Designing an antibody against large ribosomal subunit protein bL12c

The target is large ribosomal subunit protein bL12c, or a domain of it: MNTKITNIIEDLKSLTLLEAAELIKQIEETFDVDASITSQSQAIVMPTAVDNSNKNEIEEKTEFDIILEEVPAAKKIAILKVVRSITGLGLKEAKALVESAPKMIKDNTNKENSEEIKQQLEEAGAKVSIK

The starting antibody Fv, numbered sequentially along each chain: VH: QVQLQQSRAELARPGASVKMSCKASGYTSTKLLIQWVKQRPGQALEWIGYILTHKGTTKNNQKFKDKATLTADKSSSTAYMQLSSLTSDDSAVYYCARSRFLGLYWGQGTTLTVSS VL: DIVLTQSPAILSVTPGDSVSLSCRASQSIGKLLHWYQQRSHESPRLLITYATKLESGIPSRFSGNGSGTDFTLNINSVETEDFGMYFCQQDFSRPYTFGGGTKLEIK

Predicted structure:
Amino acid sequence: MNTKITNIIEDLKSLTLLEAAELIKQIEETFDVDASITSQSQAIVMPTAVDNSNKNEIEEKTEFDIILEEVPAAKKIAILKVVRSITGLGLKEAKALVESAPKMIKDNTNKENSEEIKQQLEEAGAKVSIK
Amino acid sequence: QVQLQQSRAELARPGASVKMSCKASGYTSTKLLIQWVKQRPGQALEWIGYILTHKGTTKNNQKFKDKATLTADKSSSTAYMQLSSLTSDDSAVYYCARSRFLGLYWGQGTTLTVSS
Amino acid sequence: DIVLTQSPAILSVTPGDSVSLSCRASQSIGKLLHWYQQRSHESPRLLITYATKLESGIPSRFSGNGSGTDFTLNINSVETEDFGMYFCQQDFSRPYTFGGGTKLEIK
Repeated sequence: MNTKITNIIEDLKSLTLLEAAELIKQIEETFDVDASITSQSQAIVMPTAVDNSNKNEIEEKTEFDIILEEVPAAKKIAILKVVRSITGLGLKEAKALVESAPKMIKDNTNKENSEEIKQQLEEAGAKVSIK
Repeated sequence: QVQLQQSRAELARPGASVKMSCKASGYTSTKLLIQWVKQRPGQALEWIGYILTHKGTTKNNQKFKDKATLTADKSSSTAYMQLSSLTSDDSAVYYCARSRFLGLYWGQGTTLTVSS
Repeated sequence: DIVLTQSPAILSVTPGDSVSLSCRASQSIGKLLHWYQQRSHESPRLLITYATKLESGIPSRFSGNGSGTDFTLNINSVETEDFGMYFCQQDFSRPYTFGGGTKLEIK
């Protein structure tokens, strides 16, 4: 393997949230890359899966929480499938979460992802709020 | 990050009622899921219930059904807990906590002393 | 109600020791078990979620394992700041419940 790439990976593992955000900004400037790519790079740059770095964002709220408010009994299975997909929980845990509504099902996500998740859950028959 | 500020320590007589507050600050949001927990020395923590502040929807531990009433003022992002018919068993520290996807972030607690 | 039984009630150790704190649920709760630390005169602090997931800002000497009914919080090389109370909590089924706690104290 290329030693240069290996060293870069080791250095990326040691970065704080703030440092990773600055690196992304500098990469965008250096390579003249479209800022629209930024939402994908957070998972690539930060292997510890650090939450959105709201201190590094200049103007917009970047942290959104999603509450599963109501789960109609007739729609429970459909909603459970969506909840398992979005949370990554095991079946038993996802079932417990759905049965415990009102319950928070996601925190510290971005606006676009939160609206997508809300839409998926509402299409399955749930009542959802984003805060 | 949302911070929870709870009301001051209370001293009450048996049979009285008290109302405690839990105010959220930081990122302003009126949509919180606020939980309440009782802590007495030498005893396990007891879950009282929670409230969805923007709708007023509650889920309560049946043990506290006739003891604790949870309310909220969504315009001020404040949750309230009223304890009624106080006895010495109600002397405790009461916490509010913000629900996370998993686990809780806690306020600083309000000490209630019921003196006979 | 789901009963969480923590043991031992008191664990006396010297700084540098490694310890394990037990939490046992009266029925299976999957991995919906969370661990809190409460230092003297402080509110509880979230350490571990989902039985195994270390919270941001918590030292890596803390770890959790378990699933179903048997759960363990591990502290590798206890430091002086680690002394205090440790509670487990389940949010699998309402009413949510807490264990009775383990007091970690200096020997």

All structures and binding outcomes here are computational predictions, and none has been measured.

1. What happens with tyrosine in place of light-chain Arg94? In the starting antibody, our reference, this arginine lies against target Ser100 and hydrogen-bonds to its backbone. Result: The design ranks worse and is set aside. Tyrosine keeps those contacts and adds a bond to the target's Pro102 backbone, but heavy-chain Tyr50 loses its bonds to both residues. The ring may crowd its neighbours.

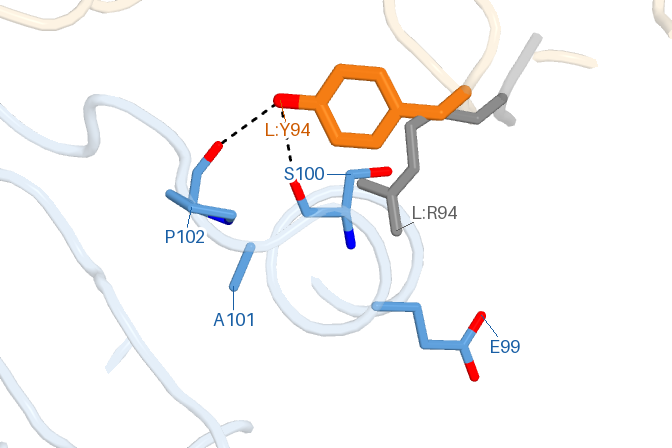
Tyrosine (orange) in place of light-chain Arg94 (gray), with target Ser100, Pro102 and their neighbours in blue. Dashes in these pictures mark polar contacts in a single prediction; the text counts only contacts that most of the models share.

2. How does isoleucine fare in place of heavy-chain Phe101? This CDR-H3 residue rests on target Thr87, Leu89, Leu97, Ile105 and Lys106, and its backbone bonds to Asp107. Result: The modelled interface deteriorates sharply, and the reference stays. No reliable binding arrangement emerges. A smaller, branched side chain probably cannot cover this largely hydrophobic patch as the ring does.

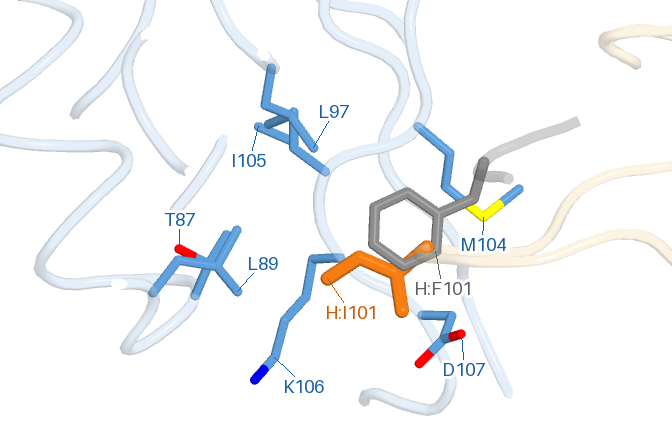
Isoleucine in place of heavy-chain Phe101, near target Leu89, Leu97 and Ile105.

3. What follows from arginine, isoleucine and valine in place of heavy-chain Lys31, Arg98 and Arg100, with glycine in place of light-chain Tyr96? Lys31 lies against target Lys131, Arg98 grazes Asp65, Arg100 forms a salt bridge with Asp107, and Tyr96 brushes Ser100 and Lys103. Result: The design falls far behind in the prediction and is dropped. Its placement is uncertain. Removing positive charges near the target's aspartates may contribute, but no change is isolated.

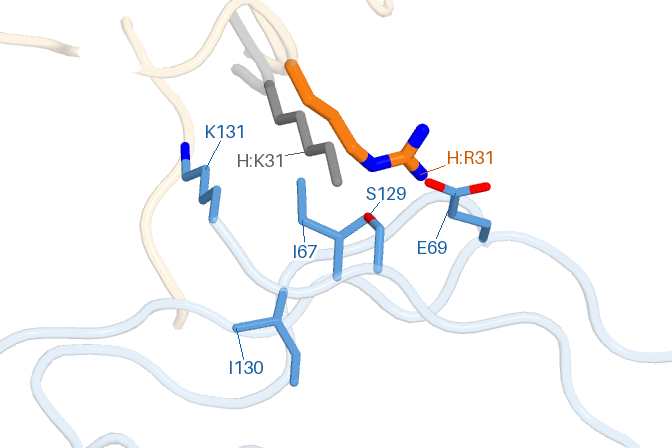
Arginine in place of heavy-chain Lys31, overlaid on the reference near target Ser129 and Lys131.

4. What about isoleucine in place of heavy-chain Arg100, with glutamate and methionine in place of light-chain Asp91 and Phe92? Arg100 and Asp91 form salt bridges with target Asp107 and Lys103, respectively, while Phe92 rests on Lys92 and Ala96. Result: The design is far inferior by the score, so the reference holds. The model cannot dock it convincingly. Lost or misaligned charge pairs could be responsible, as could the missing ring.

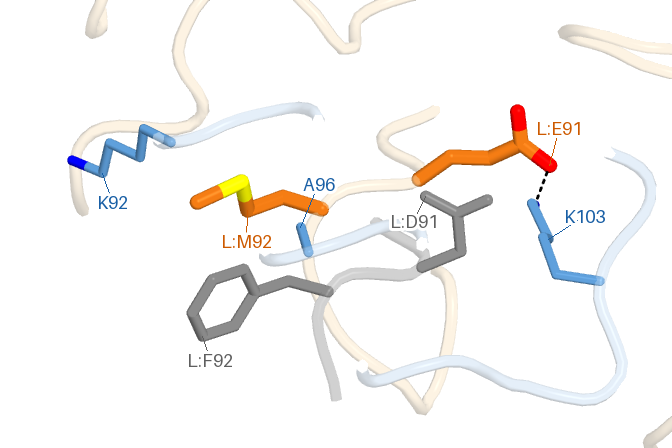
Glutamate and methionine in place of light-chain Asp91 and Phe92, near target Lys92, Ala96 and Lys103.

5. What does isoleucine do in place of heavy-chain Thr57? This CDR-H2 threonine only skims target Pro102. Result: The modelled interface improves, and this design becomes the reference. Isoleucine touches Pro102 just as lightly, so the contacts do not explain the gain, though a nonpolar side chain may suit the proline ring.

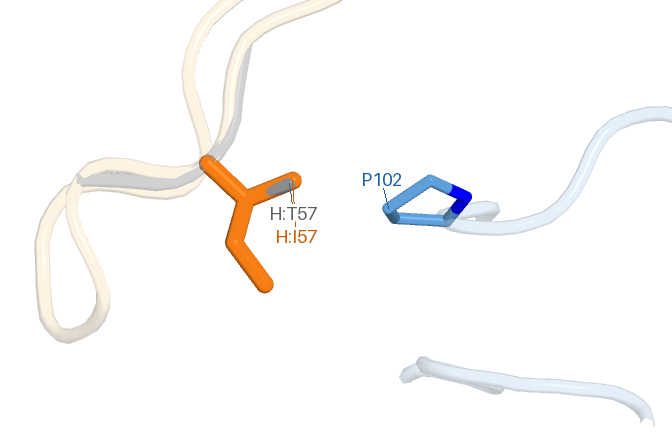
Isoleucine in place of heavy-chain Thr57 beside target Pro102, with the earlier binder superimposed.

6. How does the design respond to valine in place of heavy-chain Ile57, with methionine, asparagine and histidine in place of light-chain Gly30, Tyr50 and Tyr96? Ile57 grazes target Pro102, and Gly30 grazes Lys92 and Glu93. Tyr50 lies on Leu89 and Glu93 and bonds to the Gly90 backbone, while Tyr96 now bonds to Lys103. Result: The combination is predicted to impair binding severely and is discarded. No dependable complex is found. Shortening the tyrosines is one plausible, unseparated cause.

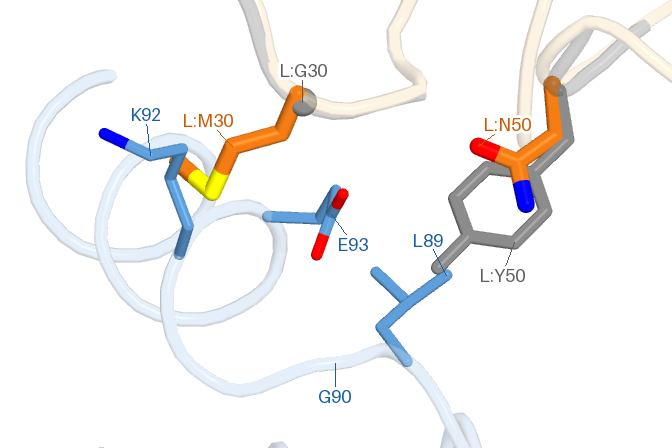
Methionine and asparagine in place of light-chain Gly30 and Tyr50, overlaid on the reference near target Leu89, Gly90 and Glu93.

7. What is the effect of asparagine in place of heavy-chain Leu33? The leucine nestles against target Ile67, Pro102, Lys103 and Met104. Result: This design ranks far worse, leaving the reference unchanged. The prediction settles on no clear binding mode. Asparagine is close to leucine in size, so its polar amide is probably a poor match for this mostly nonpolar surface.

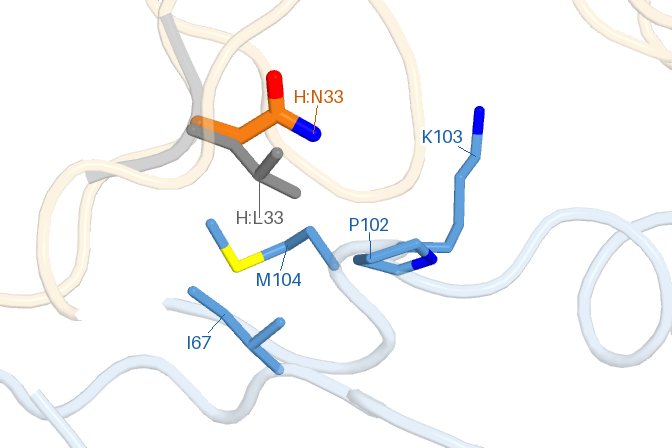
Asparagine in place of heavy-chain Leu33, overlaid on the reference near target Ile67, Pro102, Lys103 and Met104.

8. What comes of arginine in place of heavy-chain Tyr50, with threonine and tyrosine in place of light-chain Ser28 and Arg94? Tyr50 bonds to the backbone of target Ser100 and Pro102, Ser28 brushes Lys92, and Arg94 bonds to and lies against Ser100. Result: The design comes out far behind in the prediction and is not kept. Arg50 holds only Pro102, while Thr28 and Tyr94 preserve the old contacts. The antibody shifts, and heavy-chain Lys31 and light-chain Tyr50 lose their bonds to target Lys131 and Gly90, suggesting disruption across the interface.

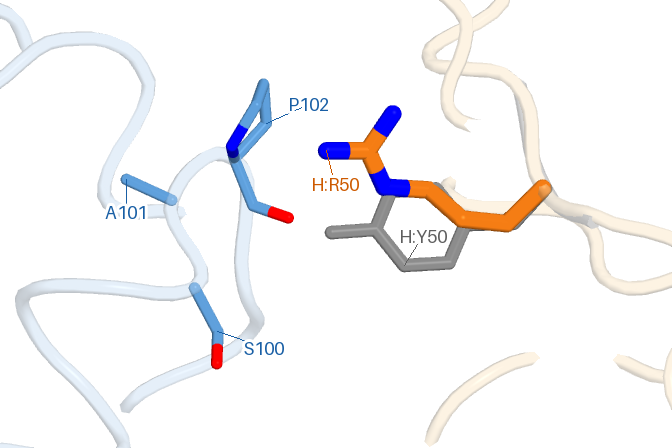
Arginine in place of heavy-chain Tyr50 near target Ser100 to Pro102, with the earlier binder superimposed.

9. How does tyrosine compare in place of light-chain Phe92? This CDR-L3 ring sits on Lys92 and Ala96 of a target helix. Result: The design is inferior by the score, and phenylalanine stays. Tyrosine retains both contacts and adds a hydrogen bond to target Lys92, so the contacts leave the decline unexplained.

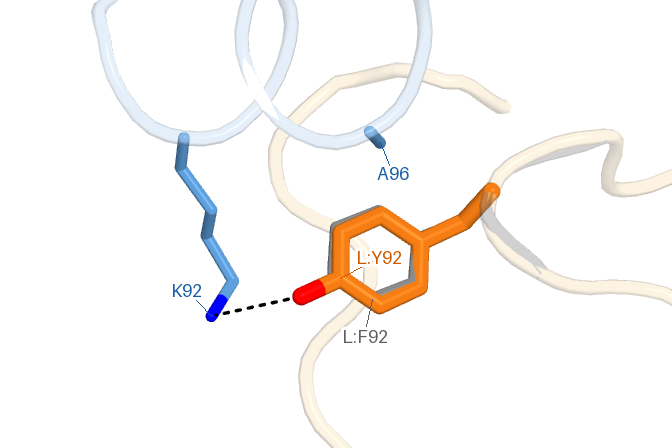
Tyrosine in place of light-chain Phe92 near target Lys92 and Ala96, with the earlier binder superimposed.

10. What happens with glycine and asparagine in place of heavy-chain Thr28 and Tyr50, and leucine in place of light-chain Phe92? Thr28 skims target Glu63 and Lys131, Tyr50 bonds to the Ser100 and Pro102 backbone, and Phe92 covers Lys92 and Ala96. Result: The modelled interface deteriorates greatly, and the reference stands. Gly28 remains marginal, Asn50 makes neither backbone bond, and Leu92 keeps only Ala96. These smaller side chains may together have too little reach.

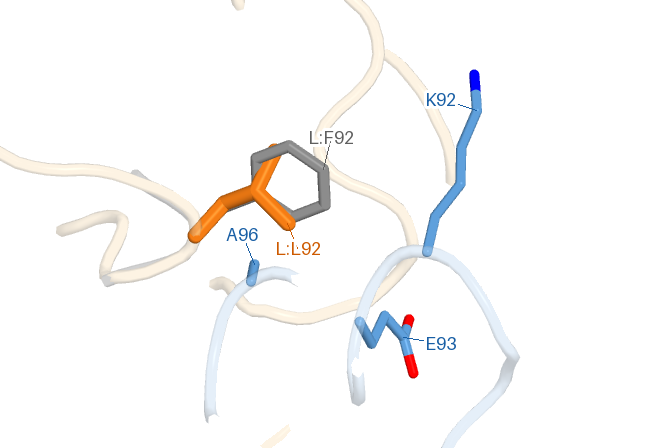
Leucine in place of light-chain Phe92 near target Lys92, Glu93 and Ala96, with the earlier binder superimposed.

11. What about tyrosine, methionine and leucine in place of heavy-chain Ser29, Leu33 and Phe101, with tyrosine in place of light-chain Asp91? Ser29 grazes target Lys131, Leu33 sits against Ile67 and Pro102 to Met104, Phe101 covers the patch around Leu97, and Asp91 pairs with Lys103. Result: Predicted binding suffers badly, and the design is dropped. No trustworthy complex emerges. Losing the Phe101 ring may be enough, as design 2 suggests, though the other changes could contribute.

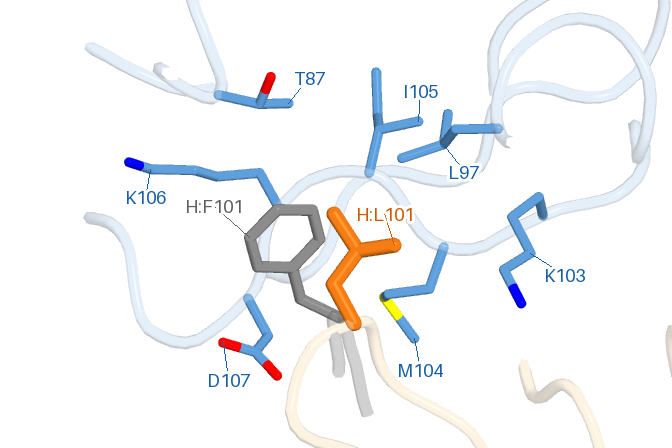
Leucine in place of heavy-chain Phe101, overlaid on the reference near target Thr87, Leu97 and Ile105.

12. What follows from glutamine, glutamate and glutamine in place of heavy-chain Tyr50, Lys55 and Arg98? Tyr50 bonds to the target's Ser100 and Pro102 backbone. Lys55 pairs with Glu69 but lies near the like-charged Lys127, and Arg98 now pairs with Asp65. Result: The design comes out ahead in the prediction and is the new reference. Gln50 keeps the Pro102 bond, Glu55 sits against the like-charged Glu69, and Gln98 only brushes Asp65. As the antibody resettles, heavy-chain Arg100 takes over the Asp65 salt bridge, lies against Asp107 and bonds to Asn108. This may outweigh the losses, but no single change can be credited.

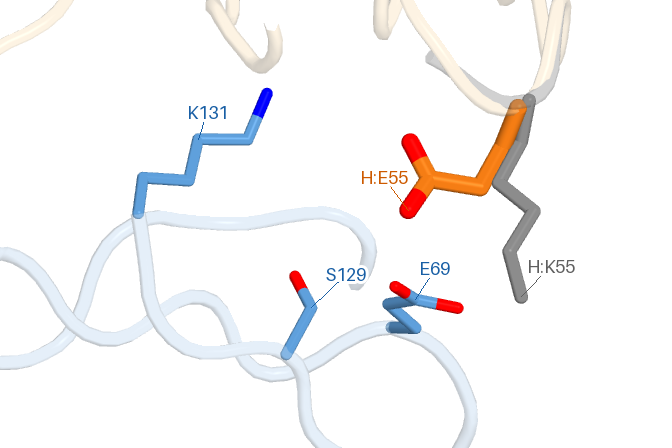
Glutamate in place of heavy-chain Lys55 near target Glu69, Ser129 and Lys131, with the earlier binder superimposed.

13. What does tyrosine do in place of heavy-chain Leu52? The leucine rests on Ile67 and Glu69 in a target strand. Result: The design ranks about level, so the reference is retained. Tyrosine keeps those contacts, reaches Pro102 and hydrogen-bonds to Glu69. The antibody moves, and heavy-chain Leu33 gains contacts, while heavy-chain Glu55 and Lys59 lose theirs with target Glu69 and Pro102. Gains and losses may cancel.

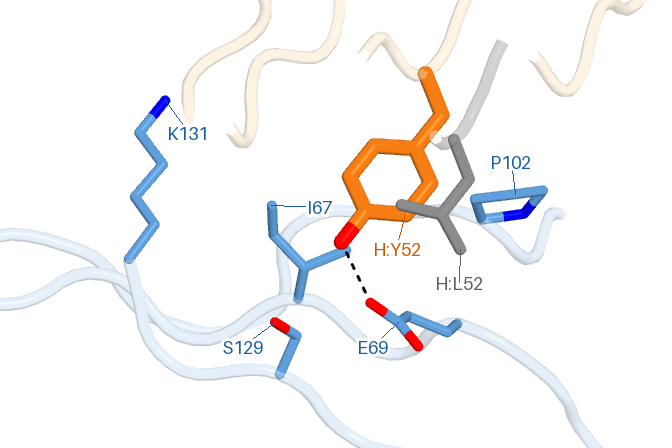
Tyrosine in place of heavy-chain Leu52, near target Ile67, Glu69 and Pro102.

14. How do asparagine, isoleucine and tyrosine fare in place of heavy-chain Thr28, Thr30 and Leu52, with aspartate in place of light-chain Arg94? Neither threonine has a stable target contact, Leu52 rests on target Ile67 and Glu69, and Arg94 bonds to the Ser100 backbone. Result: The design is superior by the score and becomes the reference. With the antibody repositioned, Asn28 hydrogen-bonds to target Lys61, Asp65 and Lys131, and the Ile30 backbone also bonds to Lys131. Tyr52 repeats its contacts from design 13, while Asp94 makes no lasting contact. Since Tyr52 alone made little difference, the new CDR-H1 network is a plausible, unproven source of the gain.

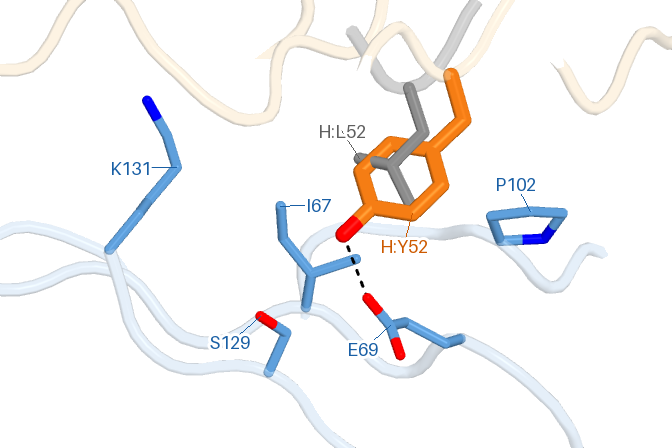
Tyrosine in place of heavy-chain Leu52, with target Ile67, Glu69, Pro102, Ser129 and Lys131.

15. What comes of methionine and arginine in place of heavy-chain Asn28 and Ile57, with aspartate and lysine in place of light-chain Leu32 and Phe92? Asn28 bonds to target Lys61, Asp65 and Lys131. Ile57 now rests on Pro102, Leu32 on Glu93, and Phe92 on Lys92 and Ala96. Result: The design ranks far worse and is set aside. Its position on the target is unresolved. Possible causes include losing the asparagine's amide and placing like charges beside target Glu93 and Lys92.

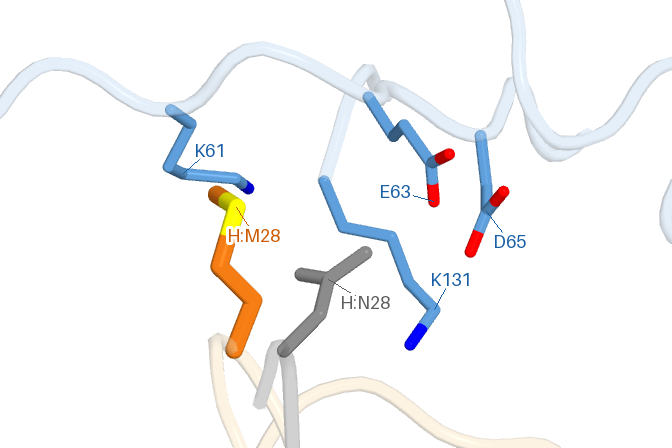
Methionine in place of heavy-chain Asn28, overlaid on the reference near target Lys61, Asp65 and Lys131.

16. What is the effect of methionine in place of heavy-chain Tyr52? The tyrosine lies across target Ile67, Glu69 and Pro102 and bonds to Glu69. Result: The change is predicted to impair binding, so tyrosine stays. Methionine touches the same residues but loses the bond, and heavy-chain Asn28 loses its bonds to target Asp65 and Lys131. Tyrosine may help position the CDR-H1 network, which the reference in design 13 lacked.

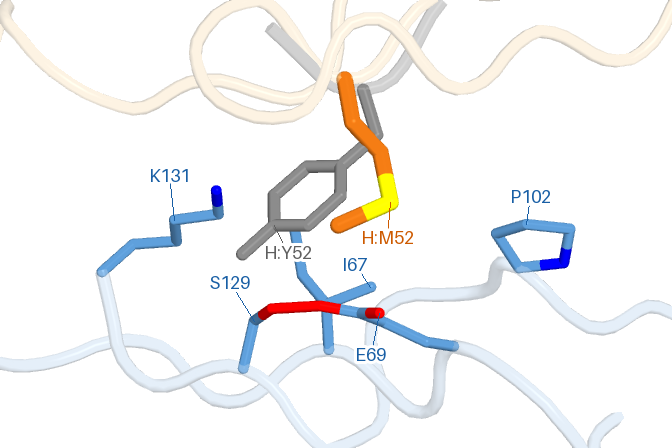
Methionine in place of heavy-chain Tyr52 near target Ile67, Glu69 and Pro102, with the earlier binder superimposed.

Design 14 is the best overall, ranking far above the start with a confidently modelled interface. It carries heavy-chain Asn28, Ile30, Gln50, Tyr52, Glu55, Ile57 and Gln98, and light-chain Asp94.

Its sequence is: VH: QVQLQQSRAELARPGASVKMSCKASGYNSIKLLIQWVKQRPGQALEWIGQIYTHEGITKNNQKFKDKATLTADKSSSTAYMQLSSLTSDDSAVYYCAQSRFLGLYWGQGTTLTVSS VL: DIVLTQSPAILSVTPGDSVSLSCRASQSIGKLLHWYQQRSHESPRLLITYATKLESGIPSRFSGNGSGTDFTLNINSVETEDFGMYFCQQDFSDPYTFGGGTKLEIK

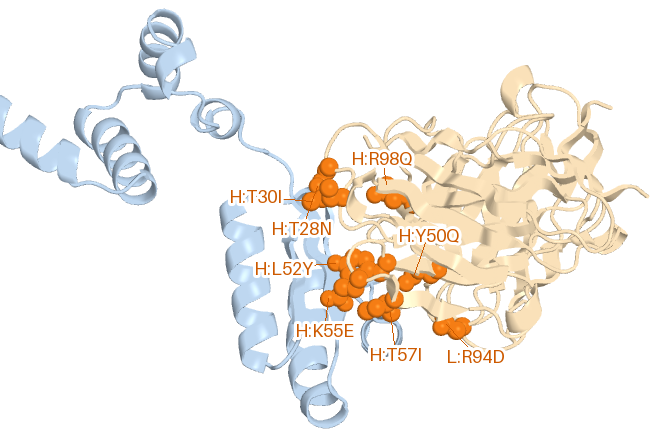
The final complex, with the target pale blue, the antibody pale orange and changed side chains as orange spheres.

What does this target want from a binder? The predictions favor a hydrophobic core: an aromatic ring at heavy-chain 101 over target Leu89, Leu97 and Ile105, leucine at heavy-chain 33 against Pro102 to Met104, and isoleucine at heavy-chain 57 beside Pro102. On the target's helix, they favor light-chain Phe92 against Lys92 and Ala96, with light-chain Leu32 and Tyr50 retained beside Glu93.

Around that core, the best model places polar partners. Heavy-chain Arg100 pairs with target Asp65 and Asp107, heavy-chain Glu55 with Lys127, and light-chain Asp91 with Lys103. Heavy-chain Asn28 bonds to target Lys61, Asp65 and Lys131, heavy-chain Gln50 to the Pro102 backbone, and heavy-chain Tyr52 to Glu69. Most of these were changed only in combination, so their individual worth is less certain.

The predictions disfavor aliphatic replacements for heavy-chain Phe101, asparagine at heavy-chain 33, methionine in place of heavy-chain Tyr52, and tyrosine at light-chain 92 or 94, even though each of those tyrosines adds a hydrogen bond.